Redesigning a minibinder against Mesorhizobium MazG

The target was the NTP pyrophosphohydrolase MazG putative catalytic core domain-containing protein from an unclassified Mesorhizobium.

Target sequence: MTKTANSTANVKIPVPADPAFVYGVQLGQAMDEQERLQELEYEAMHAKEHGPHRIYGTAEHHQDDLVDVLRDMIANVRASTSEGALVQIAVAIDFVSRIEDQYPDEEMGYQEKRQFRTLERLLFSAMHALNELSGGKLTNLHKSHFGISYCDPWRNPDEAAKHALDLEREDEERAAARRKGRAS

Starting binder: SEDSPEGFIDRAIERLEGLISILEELGINSDAVALLRSMVRNRRTYTIRERIAMLKEALKIIEEAVRRS

The two are predicted to dock like this:
Amino acid sequence: MTKTANSTANVKIPVPADPAFVYGVQLGQAMDEQERLQELEYEAMHAKEHGPHRIYGTAEHHQDDLVDVLRDMIANVRASTSEGALVQIAVAIDFVSRIEDQYPDEEMGYQEKRQFRTLERLLFSAMHALNELSGGKLTNLHKSHFGISYCDPWRNPDEAAKHALDLEREDEERAAARRKGRAS
Amino acid sequence: SEDSPEGFIDRAIERLEGLISILEELGINSDAVALLRSMVRNRRTYTIRERIAMLKEALKIIEEAVRRS
Repeated sequence: MTKTANSTANVKIPVPADPAFVYGVQLGQAMDEQERLQELEYEAMHAKEHGPHRIYGTAEHHQDDLVDVLRDMIANVRASTSEGALVQIAVAIDFVSRIEDQYPDEEMGYQEKRQFRTLERLLFSAMHALNELSGGKLTNLHKSHFGISYCDPWRNPDEAAKHALDLEREDEERAAARRKGRAS
Repeated sequence: SEDSPEGFIDRAIERLEGLISILEELGINSDAVALLRSMVRNRRTYTIRERIAMLKEALKIIEEAVRRS
């Protein structure tokens, strides 16, 4: 095996799988099973088979939970391929649909905010992955979206907090300079 | 920049604008880019619910454009 420490330059190292795509494949399989269980529940209901109806209904609810977990997992990884980005865009559409259907007229609660944060991760990751595939050309067009860490869900919070404080101090210094200029 | 519904949606639309710019830079589906730019230009006249609906439809257009590339 040429993966020894002596000659790694001559080894074709497999590119790591895109976790968004890997989970996306699993999501598709889970949704196929979800559909199968839904159909069986429907058939049992109409055949008045109450035991099977209840059993398939319960299994469908467990499958719903698995589908939801896979969507959450997709939202917590970074895509590195266009296929992974497509998975994240597709899942983002699902979350926007949930937000649209459940949008309260009142103040947002924890669950509504969680859906928005999930959407932010999906869109940021998909956008970043596609930008990397284009050679990073968009960093010059959207520095506030790519090069400034305030909008990055994976940002280092300590660095972002320090940067925010520095900006507040700069604004205070400019305001003080304007006051002194007027007084002089 | 805010934790309000408008703040979250505005940031999502900023990400949508980034996706549109990527499609434009890659030369993917110039008709879709033009449509998406038009949809986003009019967002300030929309209610928050209308912006959510626009975001959904725009992402569907982007998904199709990327898939076909």

Every structure and binding outcome here came from prediction, with nothing measured.

The first round put isoleucine in place of Leu19, tyrosine in place of Glu25 and alanine in place of Leu59 in the binder. Predicted binding was greatly reduced, with no reliable placement on the target. Leu59 had rested against target Ile93 and Leu123, so shortening it may have left a hydrophobic gap. The starting design remained the parent, the best so far and the basis for further substitutions.

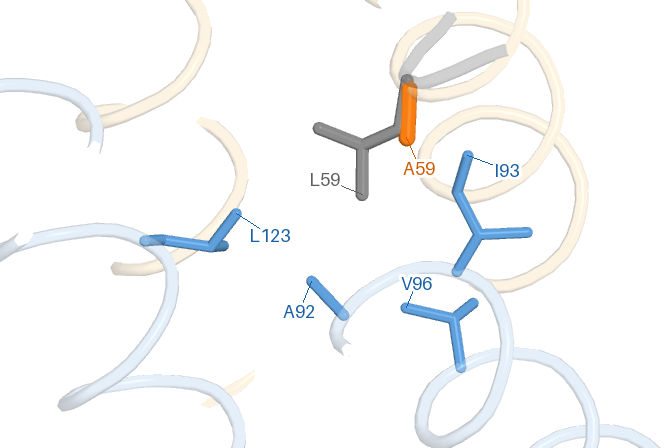
Alanine (orange) in place of Leu59 (gray), overlaid on the parent's pose, with target Ile93 and Leu123 in blue. Here and below, any dashes link polar atoms that lie close in one sampled model; the text goes by what most predictions agree on, which may be fewer bonds.

Round two tried valine in place of Arg15 and alanine in place of both Glu25 and Glu63. Predicted binding was essentially unchanged, and the parent stayed. Valine kept arginine's packing against target Leu123, Phe124 and Met127 without its hydrogen bond to the Cys151 backbone. Ala25 exchanged a salt bridge to target Lys137 for contact with Leu138, while Ala63 lost most of its packing. New contacts elsewhere may have compensated.

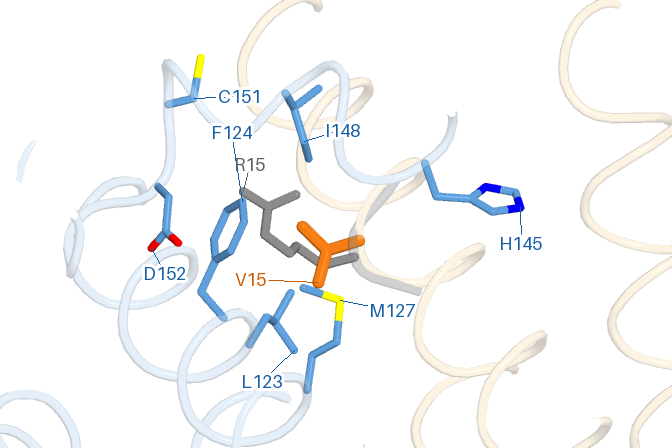
Valine in place of Arg15, beside target Leu123, Phe124 and Met127.

With lysine in place of Phe8, alanine in place of Glu25 and arginine in place of Ala53, computed binding went down sharply. Lys8 kept target Met108 and Phe116 but lost Glu120. Arg53 gained a salt bridge to target Glu100, yet the binder shifted and its Ile52 left target Ile99. The new charge pair apparently could not offset the disturbed fit.

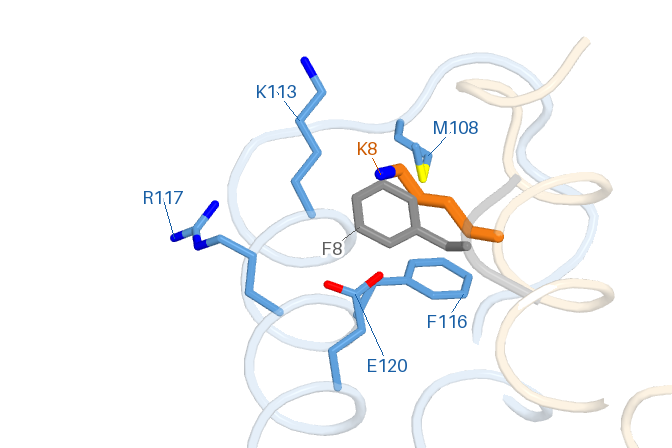
Lysine in place of Phe8, near target Met108, Phe116 and Glu120.

Alanine in place of Phe8, threonine in place of Ile52 and glycine in place of Lys60 made a poorer predicted binder. All three side chains shrank: position 8 lost target Met108 and Glu120, position 52 lost Ile99 and Tyr103, and position 60 only grazed Ile93. Thinner packing was a likely cause, and glycine also tends to loosen helices.

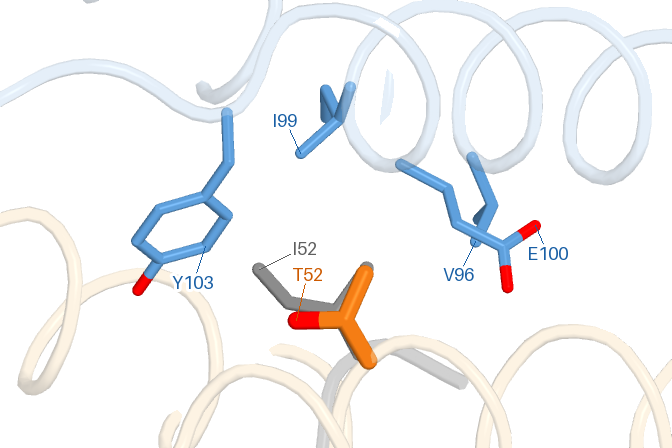
Threonine in place of Ile52, near target Ile99, Glu100 and Tyr103.

Round five brought aspartate in place of Glu14, methionine in place of Glu25 and asparagine in place of Glu63, and the modelled interface deteriorated. Met25 could not form the salt bridge to target Lys137, and Asn63 kept target Ile89 but lost Ala90 and Ile93. Similar losses had been tolerated in round two, so the contacts did not readily explain this result.

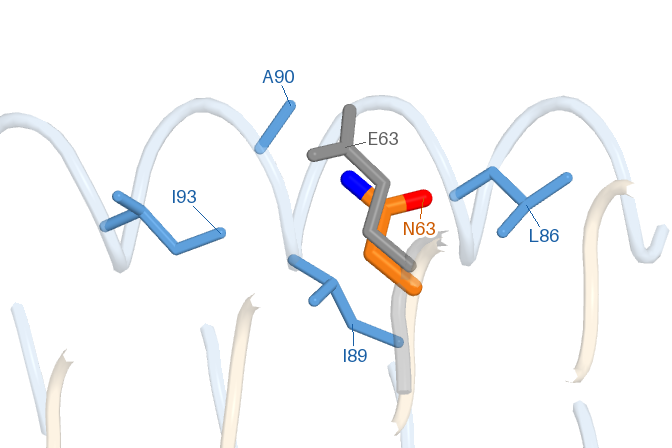
Asparagine in place of Glu63, beside target Ile89, Ala90 and Ile93.

Next came valine in place of Ile48, glutamine in place of Leu59 and asparagine in place of Lys60. Computed binding fell steeply, leaving no trustworthy complex. Both Leu59 and Lys60 had leaned on target Ile93, a greasy side chain that polar amides would probably cover poorly.

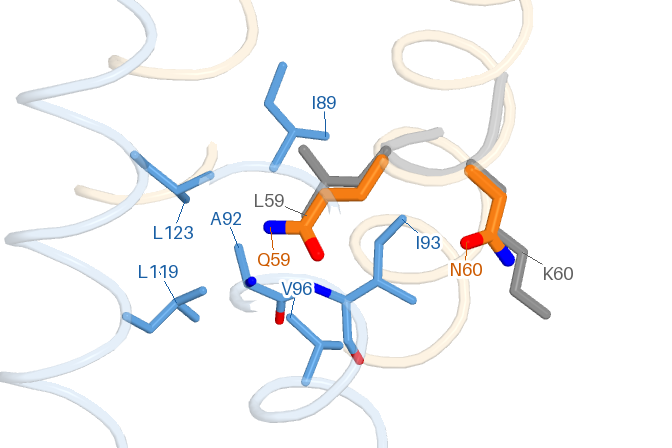
Glutamine in place of Leu59 and asparagine in place of Lys60, overlaid on the parent's pose near target Ile93 and Leu123.

Proline in place of Glu17, isoleucine in place of Leu19 and glutamine in place of Ile62 gave a far poorer predicted binder whose position was uncertain. Glu17 had made no steady target contact, but proline there could have kinked the first helix. Isoleucine's branching near the backbone may also have spoiled Leu19's fit against target Met127.

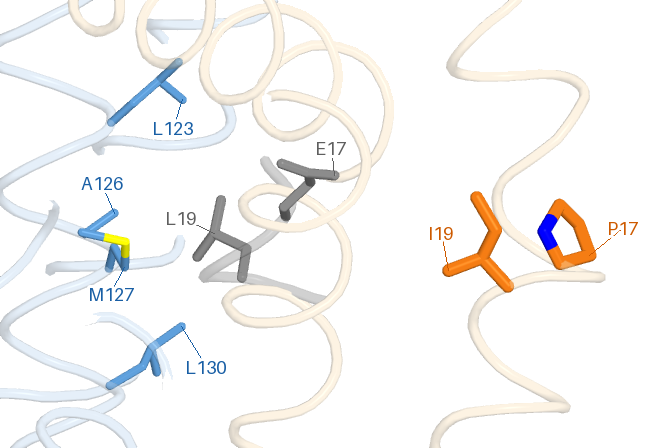
Isoleucine in place of Leu19 and proline in place of Glu17, overlaid on the parent's pose with target Met127 and Leu130.

Round eight used asparagine in place of Ser21 and glutamine in place of both Ile52 and Arg67. Predicted binding was much reduced, and no dependable pose emerged. Ser21 had hydrogen-bonded to target His142, and Arg67 had lain against target Leu86. As with threonine earlier, a polar residue at 52 may have been ill suited to target Ile99 and Tyr103.

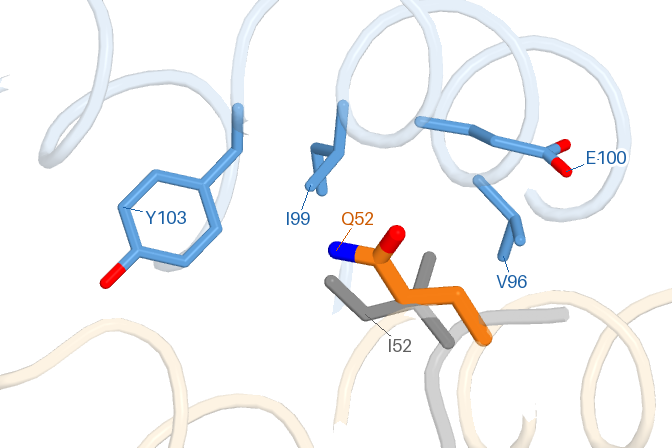
Glutamine in place of Ile52, with target Val96, Ile99 and Tyr103.

With tyrosine in place of Pro5, lysine in place of Phe8 and valine in place of Arg15, computed binding went up, and this became the parent. Proline had touched target Tyr103 and Met108; the larger aromatic ring also reached Pro104, Glu112 and Phe116. Lys8 and Val15 packed as they had in earlier rounds that brought no gain. That pointed to Tyr5, although it was never tested alone.

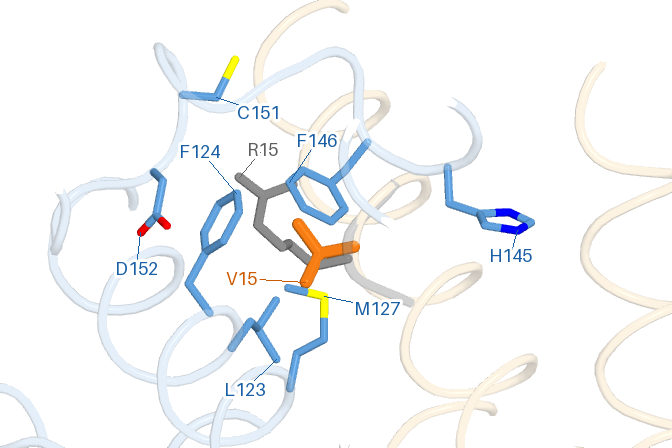
Valine in place of Arg15, with target Leu123, Phe124, Met127 and Cys151.

Round ten added leucine in place of Ala12, valine in place of Ile48 and alanine in place of Arg49. The modelled interface improved, and all three were carried forward. Where alanine had scarcely reached the target, Leu12 packed against its Phe116, Leu119 and Glu120, plausibly filling spare room. Val48 and Ala49 still met target Tyr103, though arginine's hydrogen bonds to the target backbone were gone. Elsewhere, Tyr5 gained a hydrogen bond to the backbone of target Glu106, and Val15 lost target Met127.

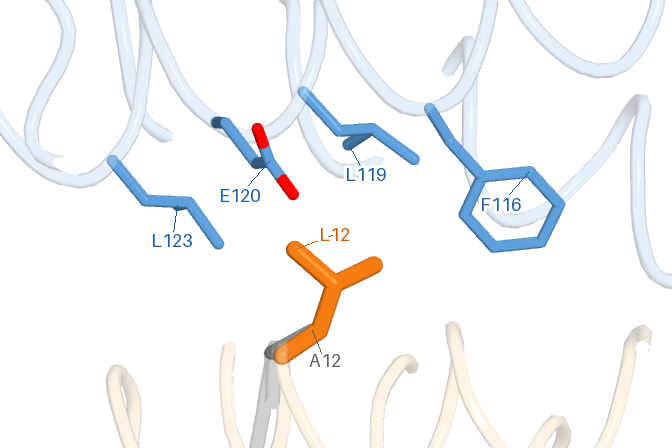
Leucine in place of Ala12, beside target Phe116, Leu119 and Glu120.

Glutamate in place of Tyr5, with leucine in place of both Glu14 and Ile22, greatly reduced predicted binding. Glu5 kept only target Tyr103, losing Ile99, Met108, Phe116 and the hydrogen bond. Position 22 left target Met127, Leu130, Asn131 and Leu138 for Ser82. Both ends of the first helix thus seemed to lose their anchors.

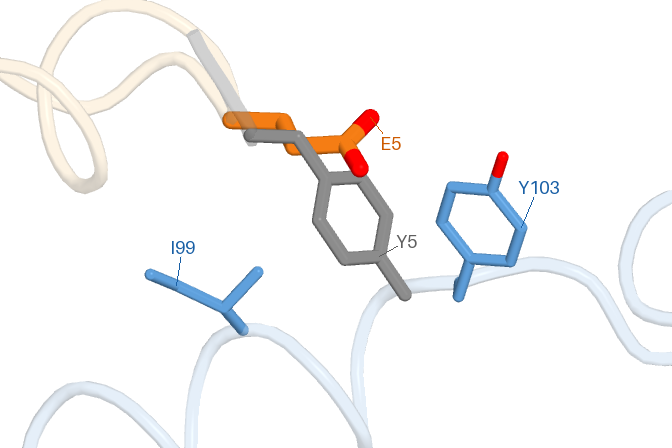
Glutamate in place of Tyr5, with the parent overlaid on the new pose near target Ile99 and Tyr103.

Round twelve tested leucine in place of Lys8, lysine in place of Arg11 and serine in place of Ala53. Computed binding dropped heavily, and the binder could not be placed with confidence. Lys8 had packed against target Met108 and Phe116, and Arg11 against target Tyr150. Arginine's flat guanidinium may suit that ring better than lysine's amine does.

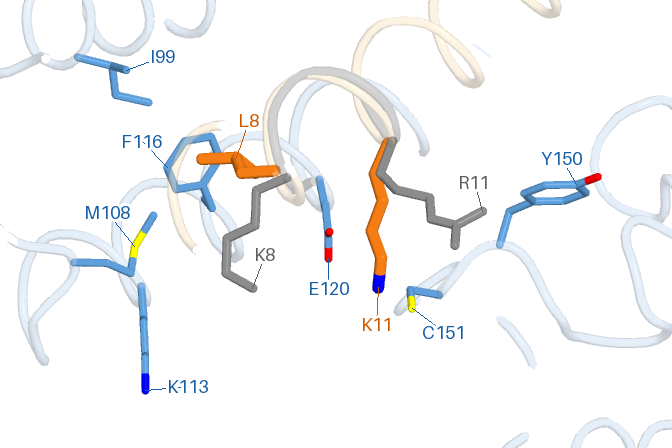
Leucine in place of Lys8 and lysine in place of Arg11, overlaid on the parent's pose near target Phe116 and Tyr150.

Arginine in place of Lys8, valine in place of Ile22 and alanine in place of Leu36 left predicted binding about unchanged, so the parent was kept. Arg8 met target Met108 and Phe116 as lysine had. Val22 lost target Met127 but held Leu130, Asn131 and Leu138, and position 36 stayed off the interface. Similar side chains apparently preserved enough of the fit.

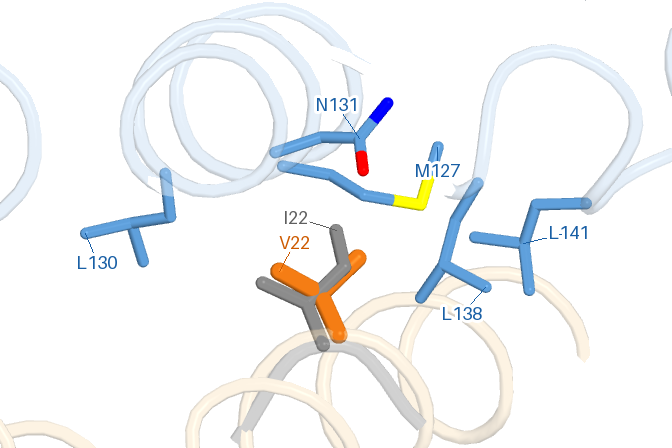
Valine in place of Ile22, among target Met127, Leu130, Asn131 and Leu138.

The next round put methionine in place of Arg11, valine in place of Glu25 and tyrosine in place of Val66. It yielded a much poorer predicted binder with no credible pose. Val66 had sat against target Leu86 and Leu130, where tyrosine may have been too bulky, though removing Arg11 could have mattered as much.

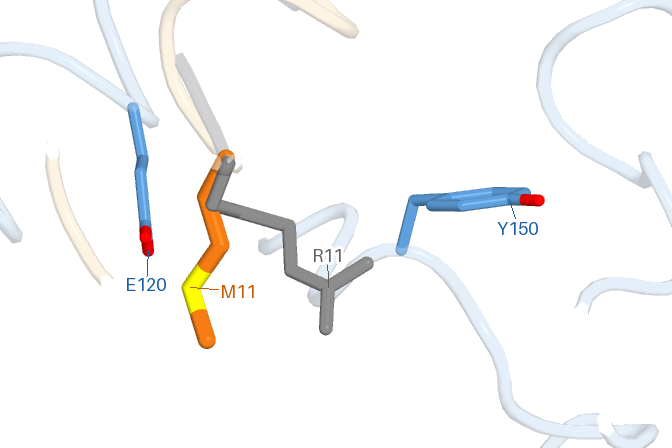
Methionine in place of Arg11, overlaid on the parent's pose near target Glu120 and Tyr150.

With isoleucine in place of Lys8, valine in place of Arg11 and threonine in place of Glu25, the modelled interface deteriorated severely and its geometry became uncertain. Three long side chains, which had reached target Met108, Phe116, Tyr150 and Leu138, gave way to beta-branched ones. Both reach and helix stability may have suffered.

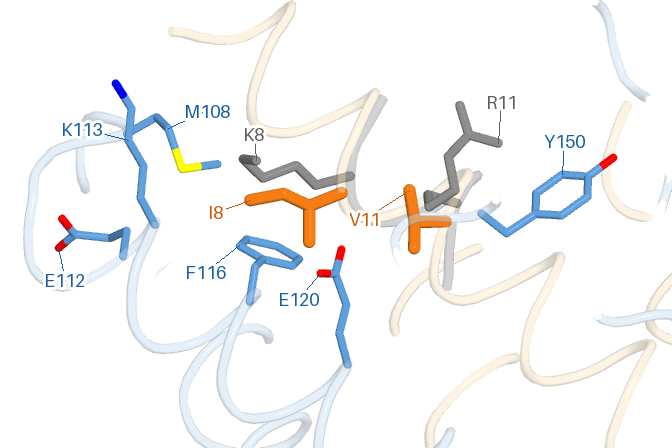
Isoleucine in place of Lys8 and valine in place of Arg11, overlaid on the parent's pose near target Met108, Phe116 and Tyr150.

Round sixteen introduced glutamate in place of Leu12, glutamine in place of Leu55 and methionine in place of Val66. Computed binding went far down, without a convincing complex. In the parent's arrangement, Glu12 would have pushed a charge against target Phe116 and Leu119, beside the like-charged Glu120. Gln55 would also have replaced a hydrophobic partner of target Val96.

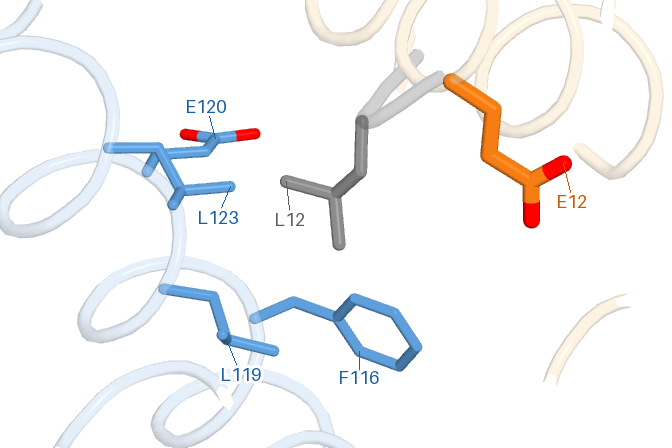
Glutamate in place of Leu12, overlaid on the parent's pose near target Phe116, Leu119 and Glu120.

Valine in place of Leu19, leucine in place of Glu25 and proline in place of Lys60 sharply reduced predicted binding and left the placement unresolved. Valine may have fallen short of target Met127, while proline probably distorted the third helix where it met target Ile93.

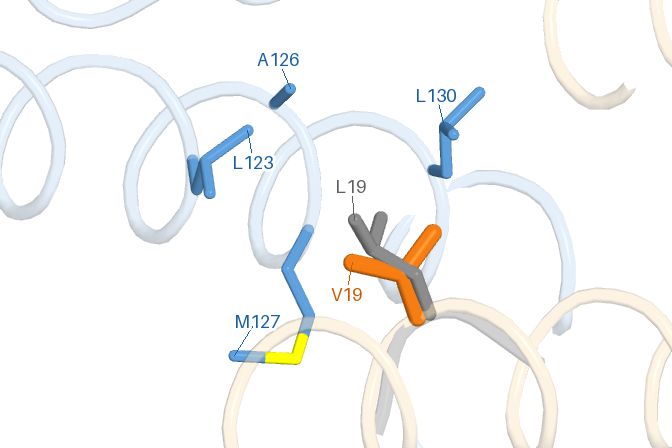
Valine in place of Leu19, overlaid on the parent's pose near target Leu123 and Met127.

Round eighteen combined aspartate in place of Ser4, tryptophan in place of Glu25 and arginine in place of Lys56. This was a far poorer predicted binder, lacking a reliable pose. Lys56 had lain along target Val96 and Ser97 while pairing with Glu100. Arginine kept the charge but may have fitted badly, or tryptophan may have crowded target Leu138; the contacts could not settle it.

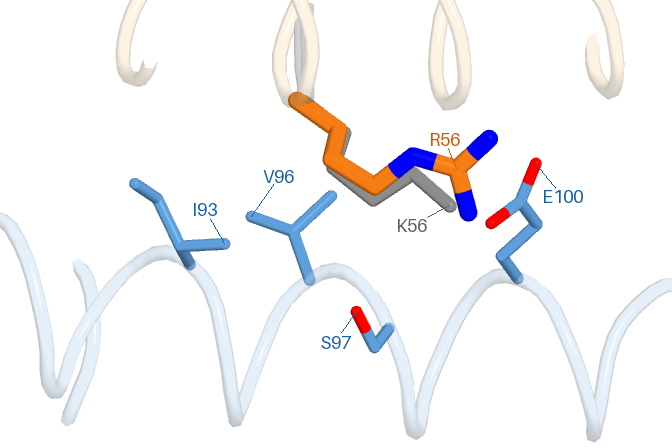
Arginine in place of Lys56, overlaid on the parent's pose near target Val96, Ser97 and Glu100.

The best design was the one from round ten, carrying Tyr5, Lys8, Leu12, Val15, Val48 and Ala49. It was a far better predicted binder than the start, with a confidently modelled interface.

Final binder: SEDSYEGKIDRLIEVLEGLISILEELGINSDAVALLRSMVRNRRTYTVAERIAMLKEALKIIEEAVRRS

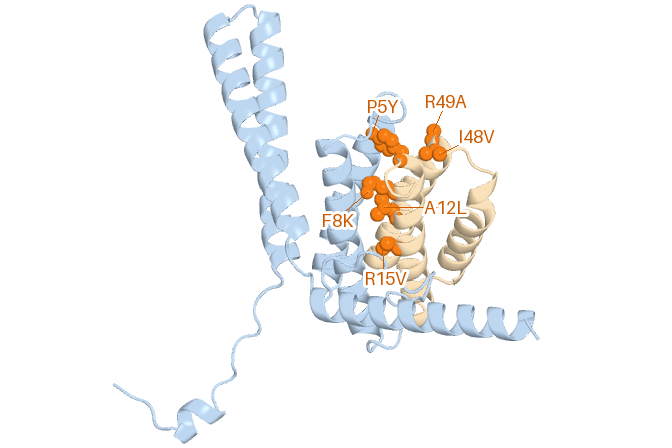
The final complex, with the target pale blue, the binder pale orange and side chains that differ from the start as orange spheres.

The predictions favored broad hydrophobic packing from the binder's first and third helices, although substitutions always came in groups, so each position's preference remained an inference. On the first helix, they favored an aromatic residue at 5 and leucine at 12 around target Phe116, a long side chain at 8, and arginine at 11 by target Tyr150. Valine sufficed at 15, while Leu19 and isoleucine or valine at 22 covered the area around target Met127 and Leu130.

On the third helix, they favored aliphatic residues at 52, 55, 59 and 66, facing target Ile99, Val96, Ile93 and Leu86 respectively, with Lys56 paired to target Glu100. Smaller residues were acceptable at 48 and 49. The predictions argued against polar or shortened replacements at 12, 52, 55 and 59, glutamate at 5, beta-branching at 19, extra bulk at 66, and proline or glycine in the middle of either helix.